Designing a minibinder against prephenate dehydrogenase

The target, prephenate dehydrogenase from Enterobacterales: MNQKVVINQLRKLLEHLTRQVKELGNPRLKTIGFERKLFKNHYSTLGDYLGECNDTLNTLELNSMNLPSTPWQLEHLLEQCQAIQKVIHTLPTKKKQAVTPQDELAGYERRLLQMVADLEHQVATATGFQQQQQLLSRLEMTQQRLERCQMAQKDYSWKKSVT

The 80-residue starting binder: NLEEEFFRLFERAFRKVMNGDPDDDEFFDYLEREAKKYGLGELFKLIKILFRIFRLNHPDYDDDDFDDLFELFLEIFKVN

Backbone model:
């Protein structure tokens, strides 16, 4: 029963990857290859590789009705999905402006600052004890994430100058 | 209630992962060892897989994503 949650999330992941591949037009793969043991067959498109993934997932779901799946079977399918996602990121629609790691951290910092401001407002307007405690916990975590982000920006500058 | 005790340990430990160290393989190894003490080793393997799936779906992880992920962990702790 517990593996049903994991199977459902894998299905959502495969649906997400399928949508991404459709948006790219399911292009023919010329030079991209996966590790020999990761997939049963060699295909010319990511759509076909996702087809193998979906077949595996359906088999795992059917077998889970009688016997629990082993974690390694779920992990193998996840590795297949991960490999497909890496290939998707290499396909040619990814040439936005070059973004340095510092720019990514600055963008993340901006989002975290907004989240802190929103949570502070929600705490100030909360009327229930349980709601207020949940919001305070989220605020504390978000503030700690913000602190980590700010420290990473400083630490990144130091590491770049040392290495 | 052993599952509830492990869940409280897991929640506090998971907050530390989200707050700190991205290379925290030791941390997940520690949590796995603790889960085995509660007889929850197989359950924790599913939790690790779910976390990895969630990371693939949410490369720009944020606070709203944390709440969603935590709700999925709660579903795993339920026998459903």
């Amino acid at each position: 029963m517990n593996q049903k949650v994991v199977i459902n999330q894998l299905r959502k992941l495969l649906e997400h990857l399928t949508r991404q591949v459709k948006e790219l037009g399911n292009p023919r793969l010329k030079t991209i290859g996966f590790e020999r043991k990761l997939f049963k067959n060699h295909y010319s498109t990511l759509g076909d590789y996702l087809g193998e993934c979906n077949d595996t997932l359906n088999t795992l779901e059917l077998n889970s009705m009688n016997l629990p799946s082993t974690p390694w079977q779920l992990e193998h399918l996840l590795e297949q999905c991960q490999a497909i996602q890496k290939v998707i990121h290499t396909l040619p629609t990814k040439k936005k402006q070059a973004v340095t790691p510092q720019d990514e951290l600055a963008g993340y910092e901006r989002r975290l600052l907004q989240m802190v401001a929103d949570l502070e407002h929600q705490v100030a307007t909360a009327t229930g004890f349980q709601q207020q405690q949940q919001l305070l916990s989220r605020l504390e975590m978000t503030q700690q994430r913000l602190e980590r982000c700010q420290m990473a920006q400083k630490d990144y500058s130091w590491k770049k100058s040392v290495t | 209630n052993l599952e509830e005790e492990f869940f409280r340990l897991f929640e506090r430990a998971f907050r530390k992962v989200m707050n700190g160290d991205p290379d925290d393989d030791e941390f997940f190894d520690y949590l796995e060892r603790e889960a085995k003490k509660y007889g929850l080793g197989e359950l924790f393997k599913l939790i690790k897989i779910l976390f990895r799936i969630f990371r693939l779906n949410h490369p720009d992880y944020d606070d709203d994503d944390f709440d969603d992920l935590f709700e999925l962990f709660l579903e795993i702790f339920k026998v459903n």

The site is mostly helical, pairing the target's N-terminal stretch, from N2 to L13, with a segment from P71 to Q85. Binder helix 3 lies against both, presenting L46, I49, L50 and I53, while helix 4 brings L72, E75 and I76 up to target V5. All structures and binding outcomes here are computed, and none comes from an assay. Every substitution is made in the binder, and each variant is compared with the incumbent, the best design so far.

1. For I76V, the predicted verdict on binding is neutral, and the starting design remains the incumbent. Valine keeps this helix 4 position's backbone hydrogen bond to target N2 and its packing on V5, and also rests against N2. The methyl group removed from isoleucine seems dispensable.

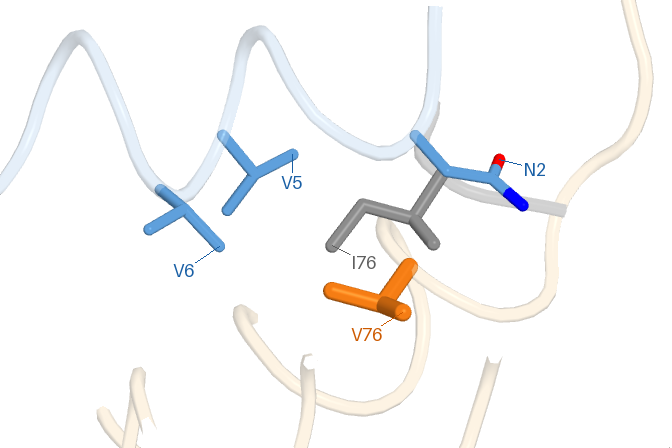
I76V beside target N2, V5 and V6, with the old side chain gray, the new one orange and target residues blue. Only one of the repeated predictions is pictured each time, with dashes for its possible hydrogen bonds; the text goes by what most predictions agree on, which may be fewer bonds.

2. I53M with E75D is computed to bind far more weakly and is dropped. Binder I53 sits among target Q9, L10, L13 and L78, while binder E75 lies on V5. The variant has no reliable placement, so its contacts cannot be read. Flexible methionine may fill that largely hydrophobic recess poorly, but this pair alone cannot assign the loss.

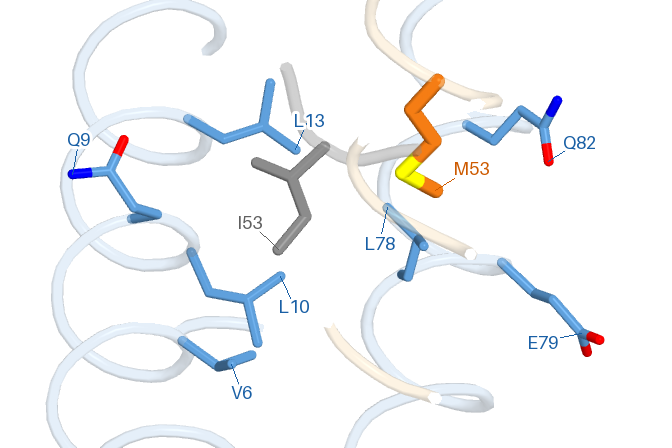
I53M, with the variant laid onto the earlier pose, near target Q9, L10, L13 and L78.

3. With L50V and I53F, predicted binding falls steeply, and neither is kept. Again the binder cannot be positioned with confidence. Valine shortens the side chain that covers target V5 and Q9, while phenylalanine puts a rigid ring into the neighboring recess. A gap, a clash or both could be responsible.

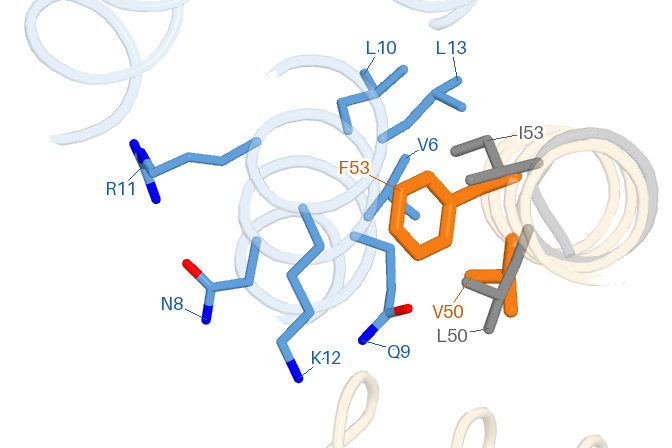
L50V and I53F, with the variant laid onto the earlier pose, near target V6, Q9, L10 and L13.

4. I76L strengthens the modelled interface and becomes the incumbent. The hydrogen bond to target N2 now runs from backbone to backbone, and the position no longer packs on V5. Binder E42 picks up target P71 and I49 picks up target E75, while L43 leaves N2 and L46 leaves N2 and V6. Unlike isoleucine and valine, leucine has no beta branch, which may let the end of helix 4 settle better against the target's N-terminus.

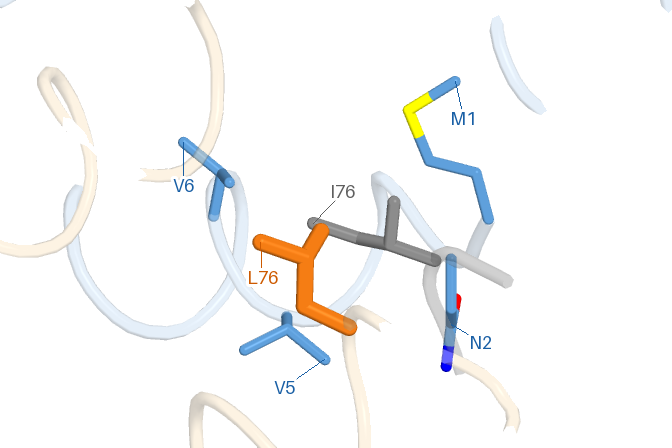
I76L beside target M1, N2, V5 and V6.

5. The prediction for F14G is unfavorable, so F14 stays. Neither residue at this helix 1 position makes steady contact with the target, yet the pose shifts. The effect is probably indirect: glycine removes a large hydrophobic side chain and is a poor helix former, so it may loosen the fold supporting the binding face.

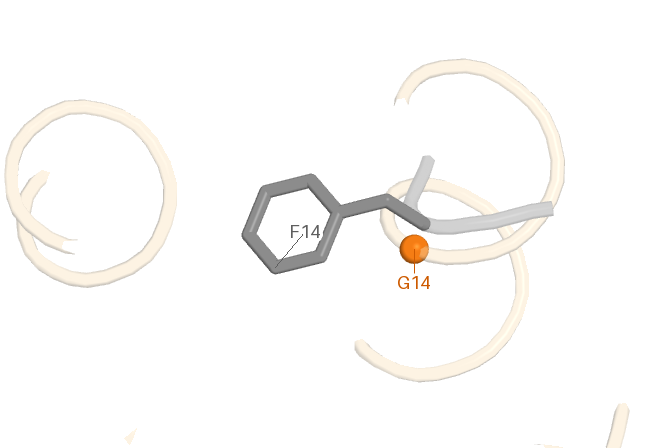
F14G, with the old binder laid onto the new pose and no target residue close enough to draw.

6. Computed binding for R15K is essentially unaltered, and the incumbent stands. Both side chains reach from helix 1 to pack on target M141, outside the main site. Each offers a long aliphatic stem and a positive tip, so arginine's guanidinium group appears to add nothing special.

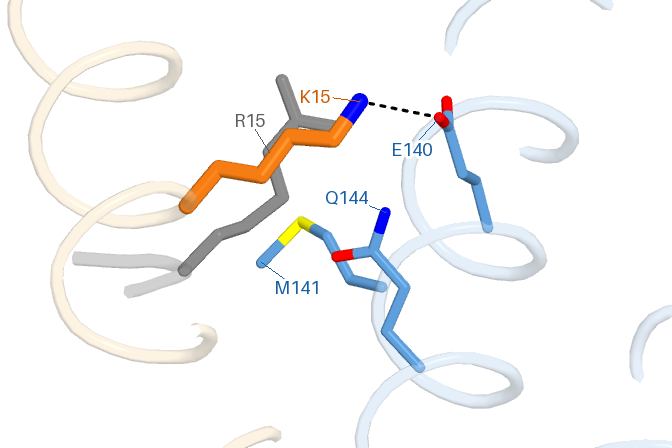
R15K near target E140, M141 and Q144.

7. K45I raises predicted binding and is carried forward. On helix 3, lysine packs only against target P71, whereas isoleucine also reaches W72 and E75. A branched hydrocarbon plausibly suits the proline and tryptophan rings better than a mobile, charged chain does. Binder K48 gains a salt bridge to target E75, E42 meets M1 and L46 recovers V6. The gain comes even though I49 leaves P71, and I53 and L56 leave L13.

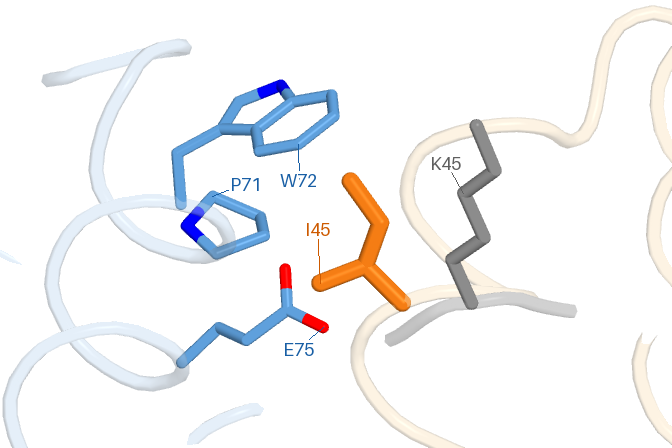
K45I against target P71, W72 and E75.

8. In the model, I49M weakens the interface, and it is set aside. Isoleucine sits between the two target segments, touching V6, L74 and E75. Methionine keeps the latter two and adds P71 and L78, but gives up V6. The pose shifts, bringing binder I53, L56 and N57 onto target L13 while L46 loses P71 and the K48 salt bridge breaks. The longer chain seems to buy its new contacts by displacing more useful ones.

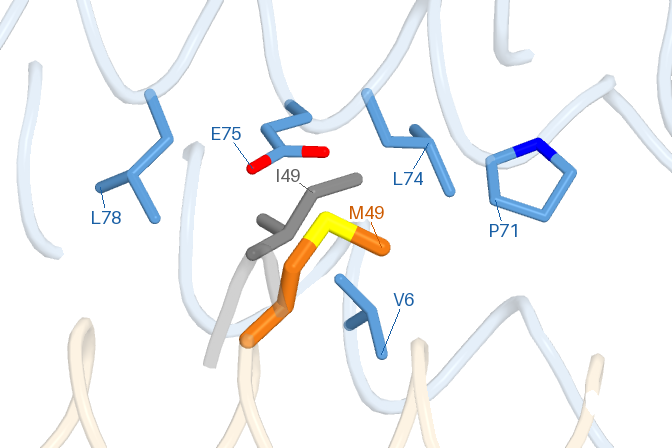
I49M among target V6, P71, L74, E75 and L78.

9. For I49D, the computed verdict is strongly unfavorable, and I49 is retained. No dependable pose emerges. Aspartate would put a carboxylate against hydrophobic target V6 and L74, next to the already negative target E75. Lost packing, desolvation and charge repulsion could together explain why it fares worse than methionine.

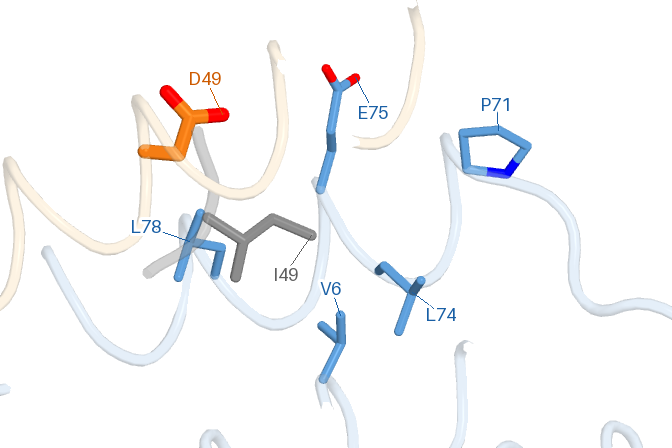
I49D among target V6, P71, L74, E75 and L78.

10. D68H is computed to bind about as well as the incumbent and is not adopted. The helix 4 aspartate forms a salt bridge with target R145, whereas histidine has no steady partner. That ion pair, away from the main site, appears to be worth little, perhaps because water competes for both charges.

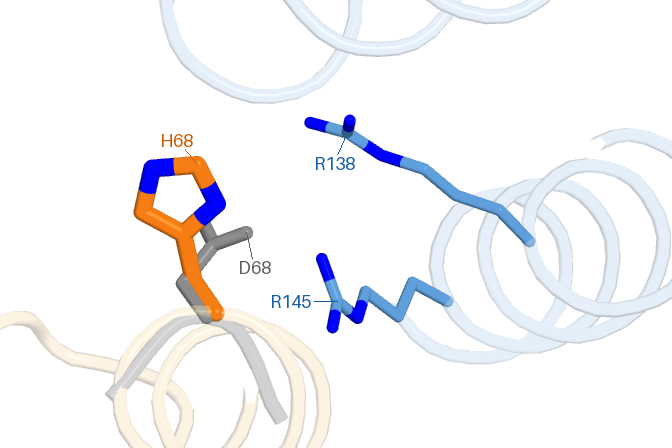
D68H, with the old binder laid onto the new pose, near target R138 and R145.

11. E75D on its own brings no real change in predicted binding, so the binder keeps E75. Glutamate packs on target V5, while the shorter aspartate only grazes N2 and V5. Binder R52 also gains a salt bridge to target E79. This tolerance points to I53M as the likelier cause of the loss in variant 2, although the background has since changed.

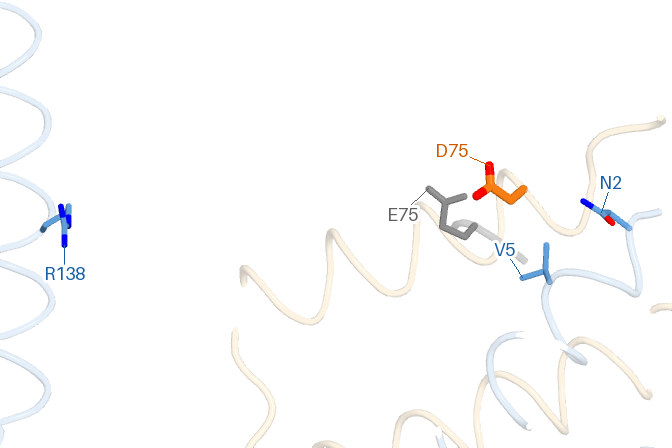
Binder E75D near target N2, V5 and R138.

12. L76Y greatly weakens the modelled interface and is discarded. The backbone pairing with target N2 gives way to a hydrogen bond to Q9, and the pose shifts. Binder E42 loses target M1 and P71, and L43 loses M1, while L56 gains L13 and a backbone hydrogen bond to Q85. Position 76 accommodates valine, isoleucine and leucine, so the aromatic ring is probably too bulky to leave the binder seated at the target's N-terminus.

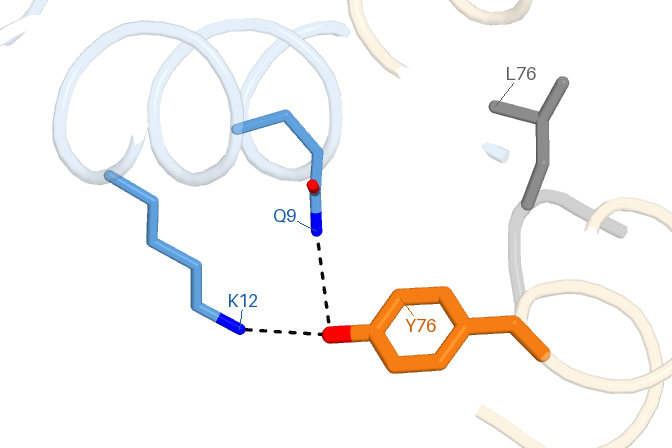
L76Y, with the old binder laid onto the new pose, near target Q9 and K12.

13. Taken together, I45L and E75Q receive an unfavorable prediction, and the incumbent holds. Leucine still covers target P71 and W72 but misses target E75, while binder Q75 packs on V5 as glutamate does. Binder K48 loses its salt bridge and I49 loses V6, although E42 gains a hydrogen bond to Q3. These losses cluster near position 45, suggesting that its branching matters, but neither substitution is tested alone.

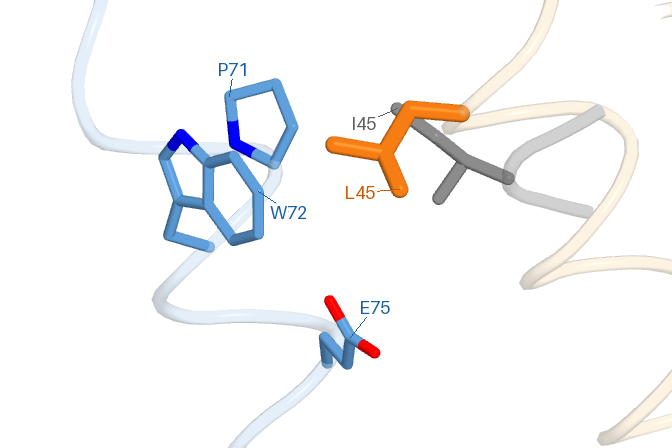
I45L against target P71, W72 and E75.

14. The computation gives weaker binding for I49H with D64F, and both are dropped. Histidine keeps only target L74 of isoleucine's partners. On helix 4, phenylalanine trades a backbone hydrogen bond to target Y108 for wider packing across L105, Y108 and C149. The pose shifts: binder E42 leaves M1 and P71, I45 leaves P71, E42 and L46 meet P68, and L56 meets L13. A poor fit for the polar ring would agree with the other results at 49, though D64F may contribute.

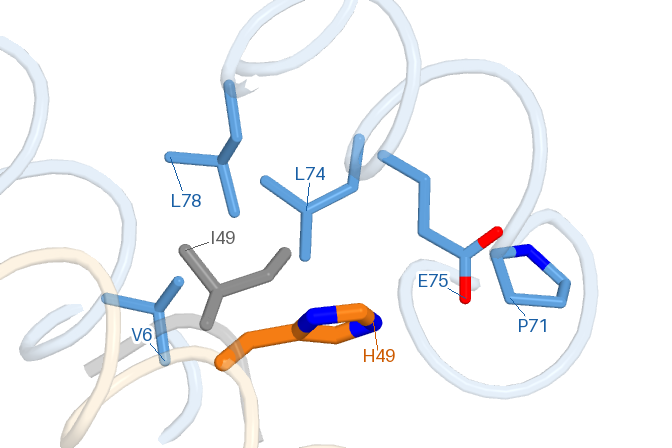
I49H among target V6, P71, L74, E75 and L78.

15. E71R leaves predicted binding about where it is and is not kept. The helix 4 glutamate merely brushes target M115, and arginine finds no lasting contact. With so little engagement, even a charge reversal seems to matter little.

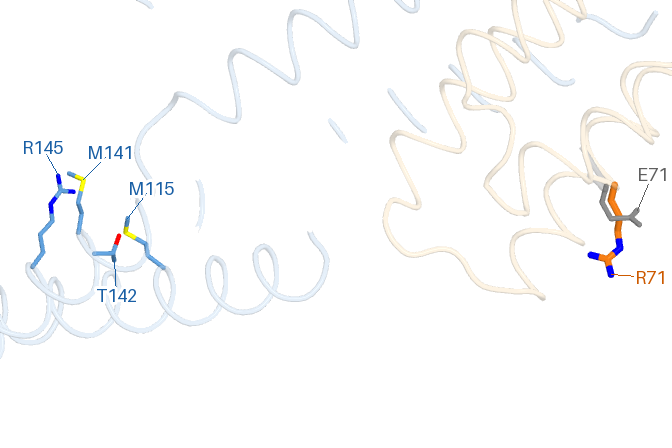
E71R near target M115, M141, T142 and R145.

16. The model finds that D67M weakens the interface, so D67 remains. This helix 4 aspartate packs on target R145 and hydrogen-bonds to it through the binder backbone. Methionine keeps the packing and adds M141, but the hydrogen bond goes. A short acidic residue may sit better beside the arginine, though the neutral result for D68H argues against charge alone as the explanation.

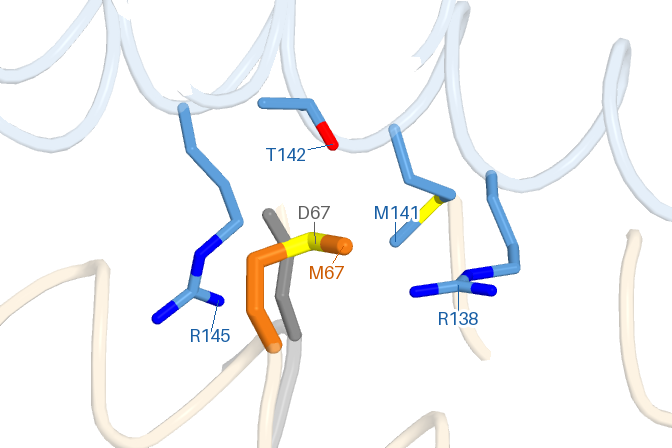
D67M, with the old binder laid onto the new pose, near target R138, M141, T142 and R145.

17. For L72Y with F77Y, the predicted verdict is sharply unfavorable, and neither is retained. Binder L72 packs on target V5 and Q9, whereas F77 only skims M1. The variant yields no trustworthy pose. A tyrosine at 72 could crowd the target helix, and a hydroxyl at 77 could disturb the binder's own packing, but the effects cannot be separated.

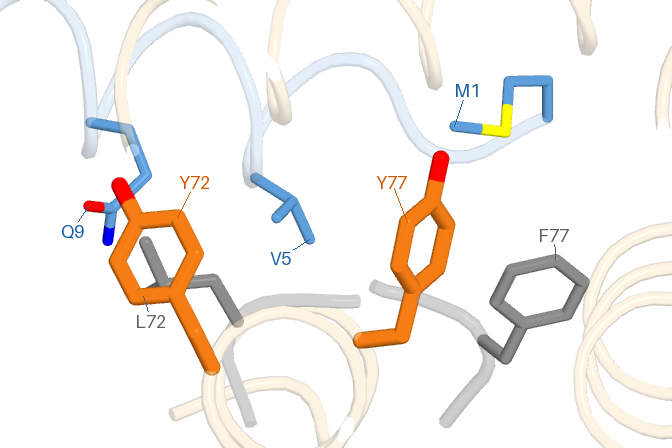
L72Y and F77Y near target M1, V5 and Q9.

18. E42G with K78E is computed to bind more tightly and becomes the incumbent. On helix 3, glutamate packs against target M1 and P71, whereas glycine only lightly touches these and W72. In the loop after helix 4, K78 pairs backbone to backbone with M1, while E78 hydrogen-bonds to the M1 backbone and packs on M1 and N2. Glycine may relieve crowding, and glutamate may suit the chain's positive amino terminus, but neither can be credited separately.

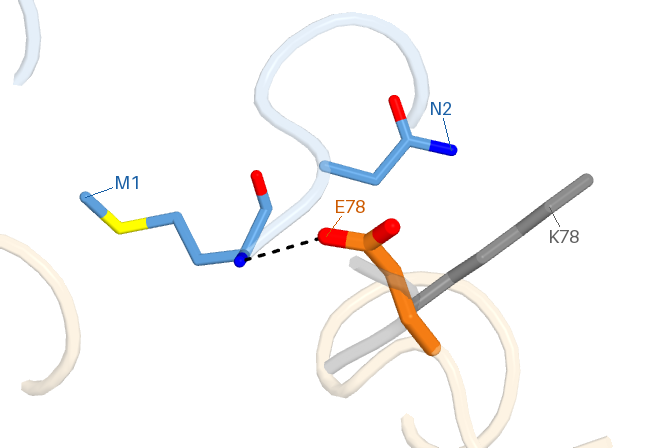
K78E, with the old binder laid onto the new pose, beside target M1 and N2.

The best design overall carries E42G, K45I, I76L and K78E. It has a confidently modelled interface and is predicted to bind far better than the start.

Its sequence: NLEEEFFRLFERAFRKVMNGDPDDDEFFDYLEREAKKYGLGGLFILIKILFRIFRLNHPDYDDDDFDDLFELFLELFEVN

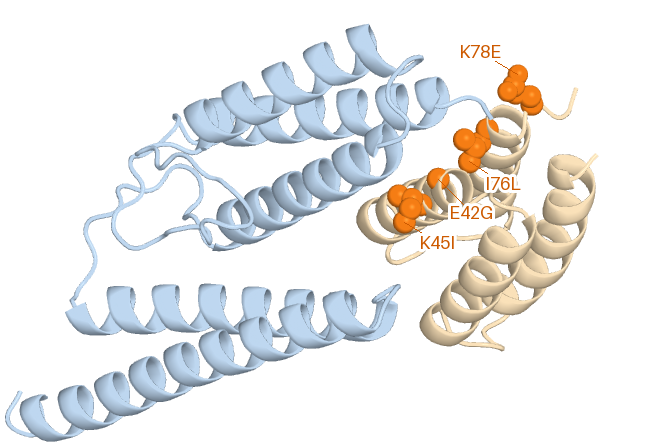
The final complex, with the target pale blue, the binder pale orange and side chains that differ from the start as orange spheres.

The predictions favor a closely fitted aliphatic face on binder helix 3. I45 covers target P71, W72 and E75, L46 spans M1, Q3, V6 and P71, and I49 links V6 to L74, E75 and L78. L50 and I53, with L72 from helix 4, continue the packing along target V5 to L10. Isoleucine is the preferred residue tried at 45 and 49. Keeping L50, I53 and L72 also looks prudent, although they were changed only in pairs. Polar partners line the edge, with binder K48 pairing with target E75 and R52 hydrogen-bonding to Q82.

At the target's N-terminus, the predictions favor leucine at binder position 76, its backbone bonded to N2, and the combination of G42 with E78. They also favor keeping F14 and D67, while positions 15, 68, 71 and 75 each tolerate the single substitution tried. They disfavor a longer or acidic side chain at 49, tyrosine at 76 and, less certainly, aromatic rings at 53 and 72. Extra contacts with target L13 repeatedly accompany shifted poses and weaker predicted binding, so they look like a poor exchange for the hold around M1, V6 and P71.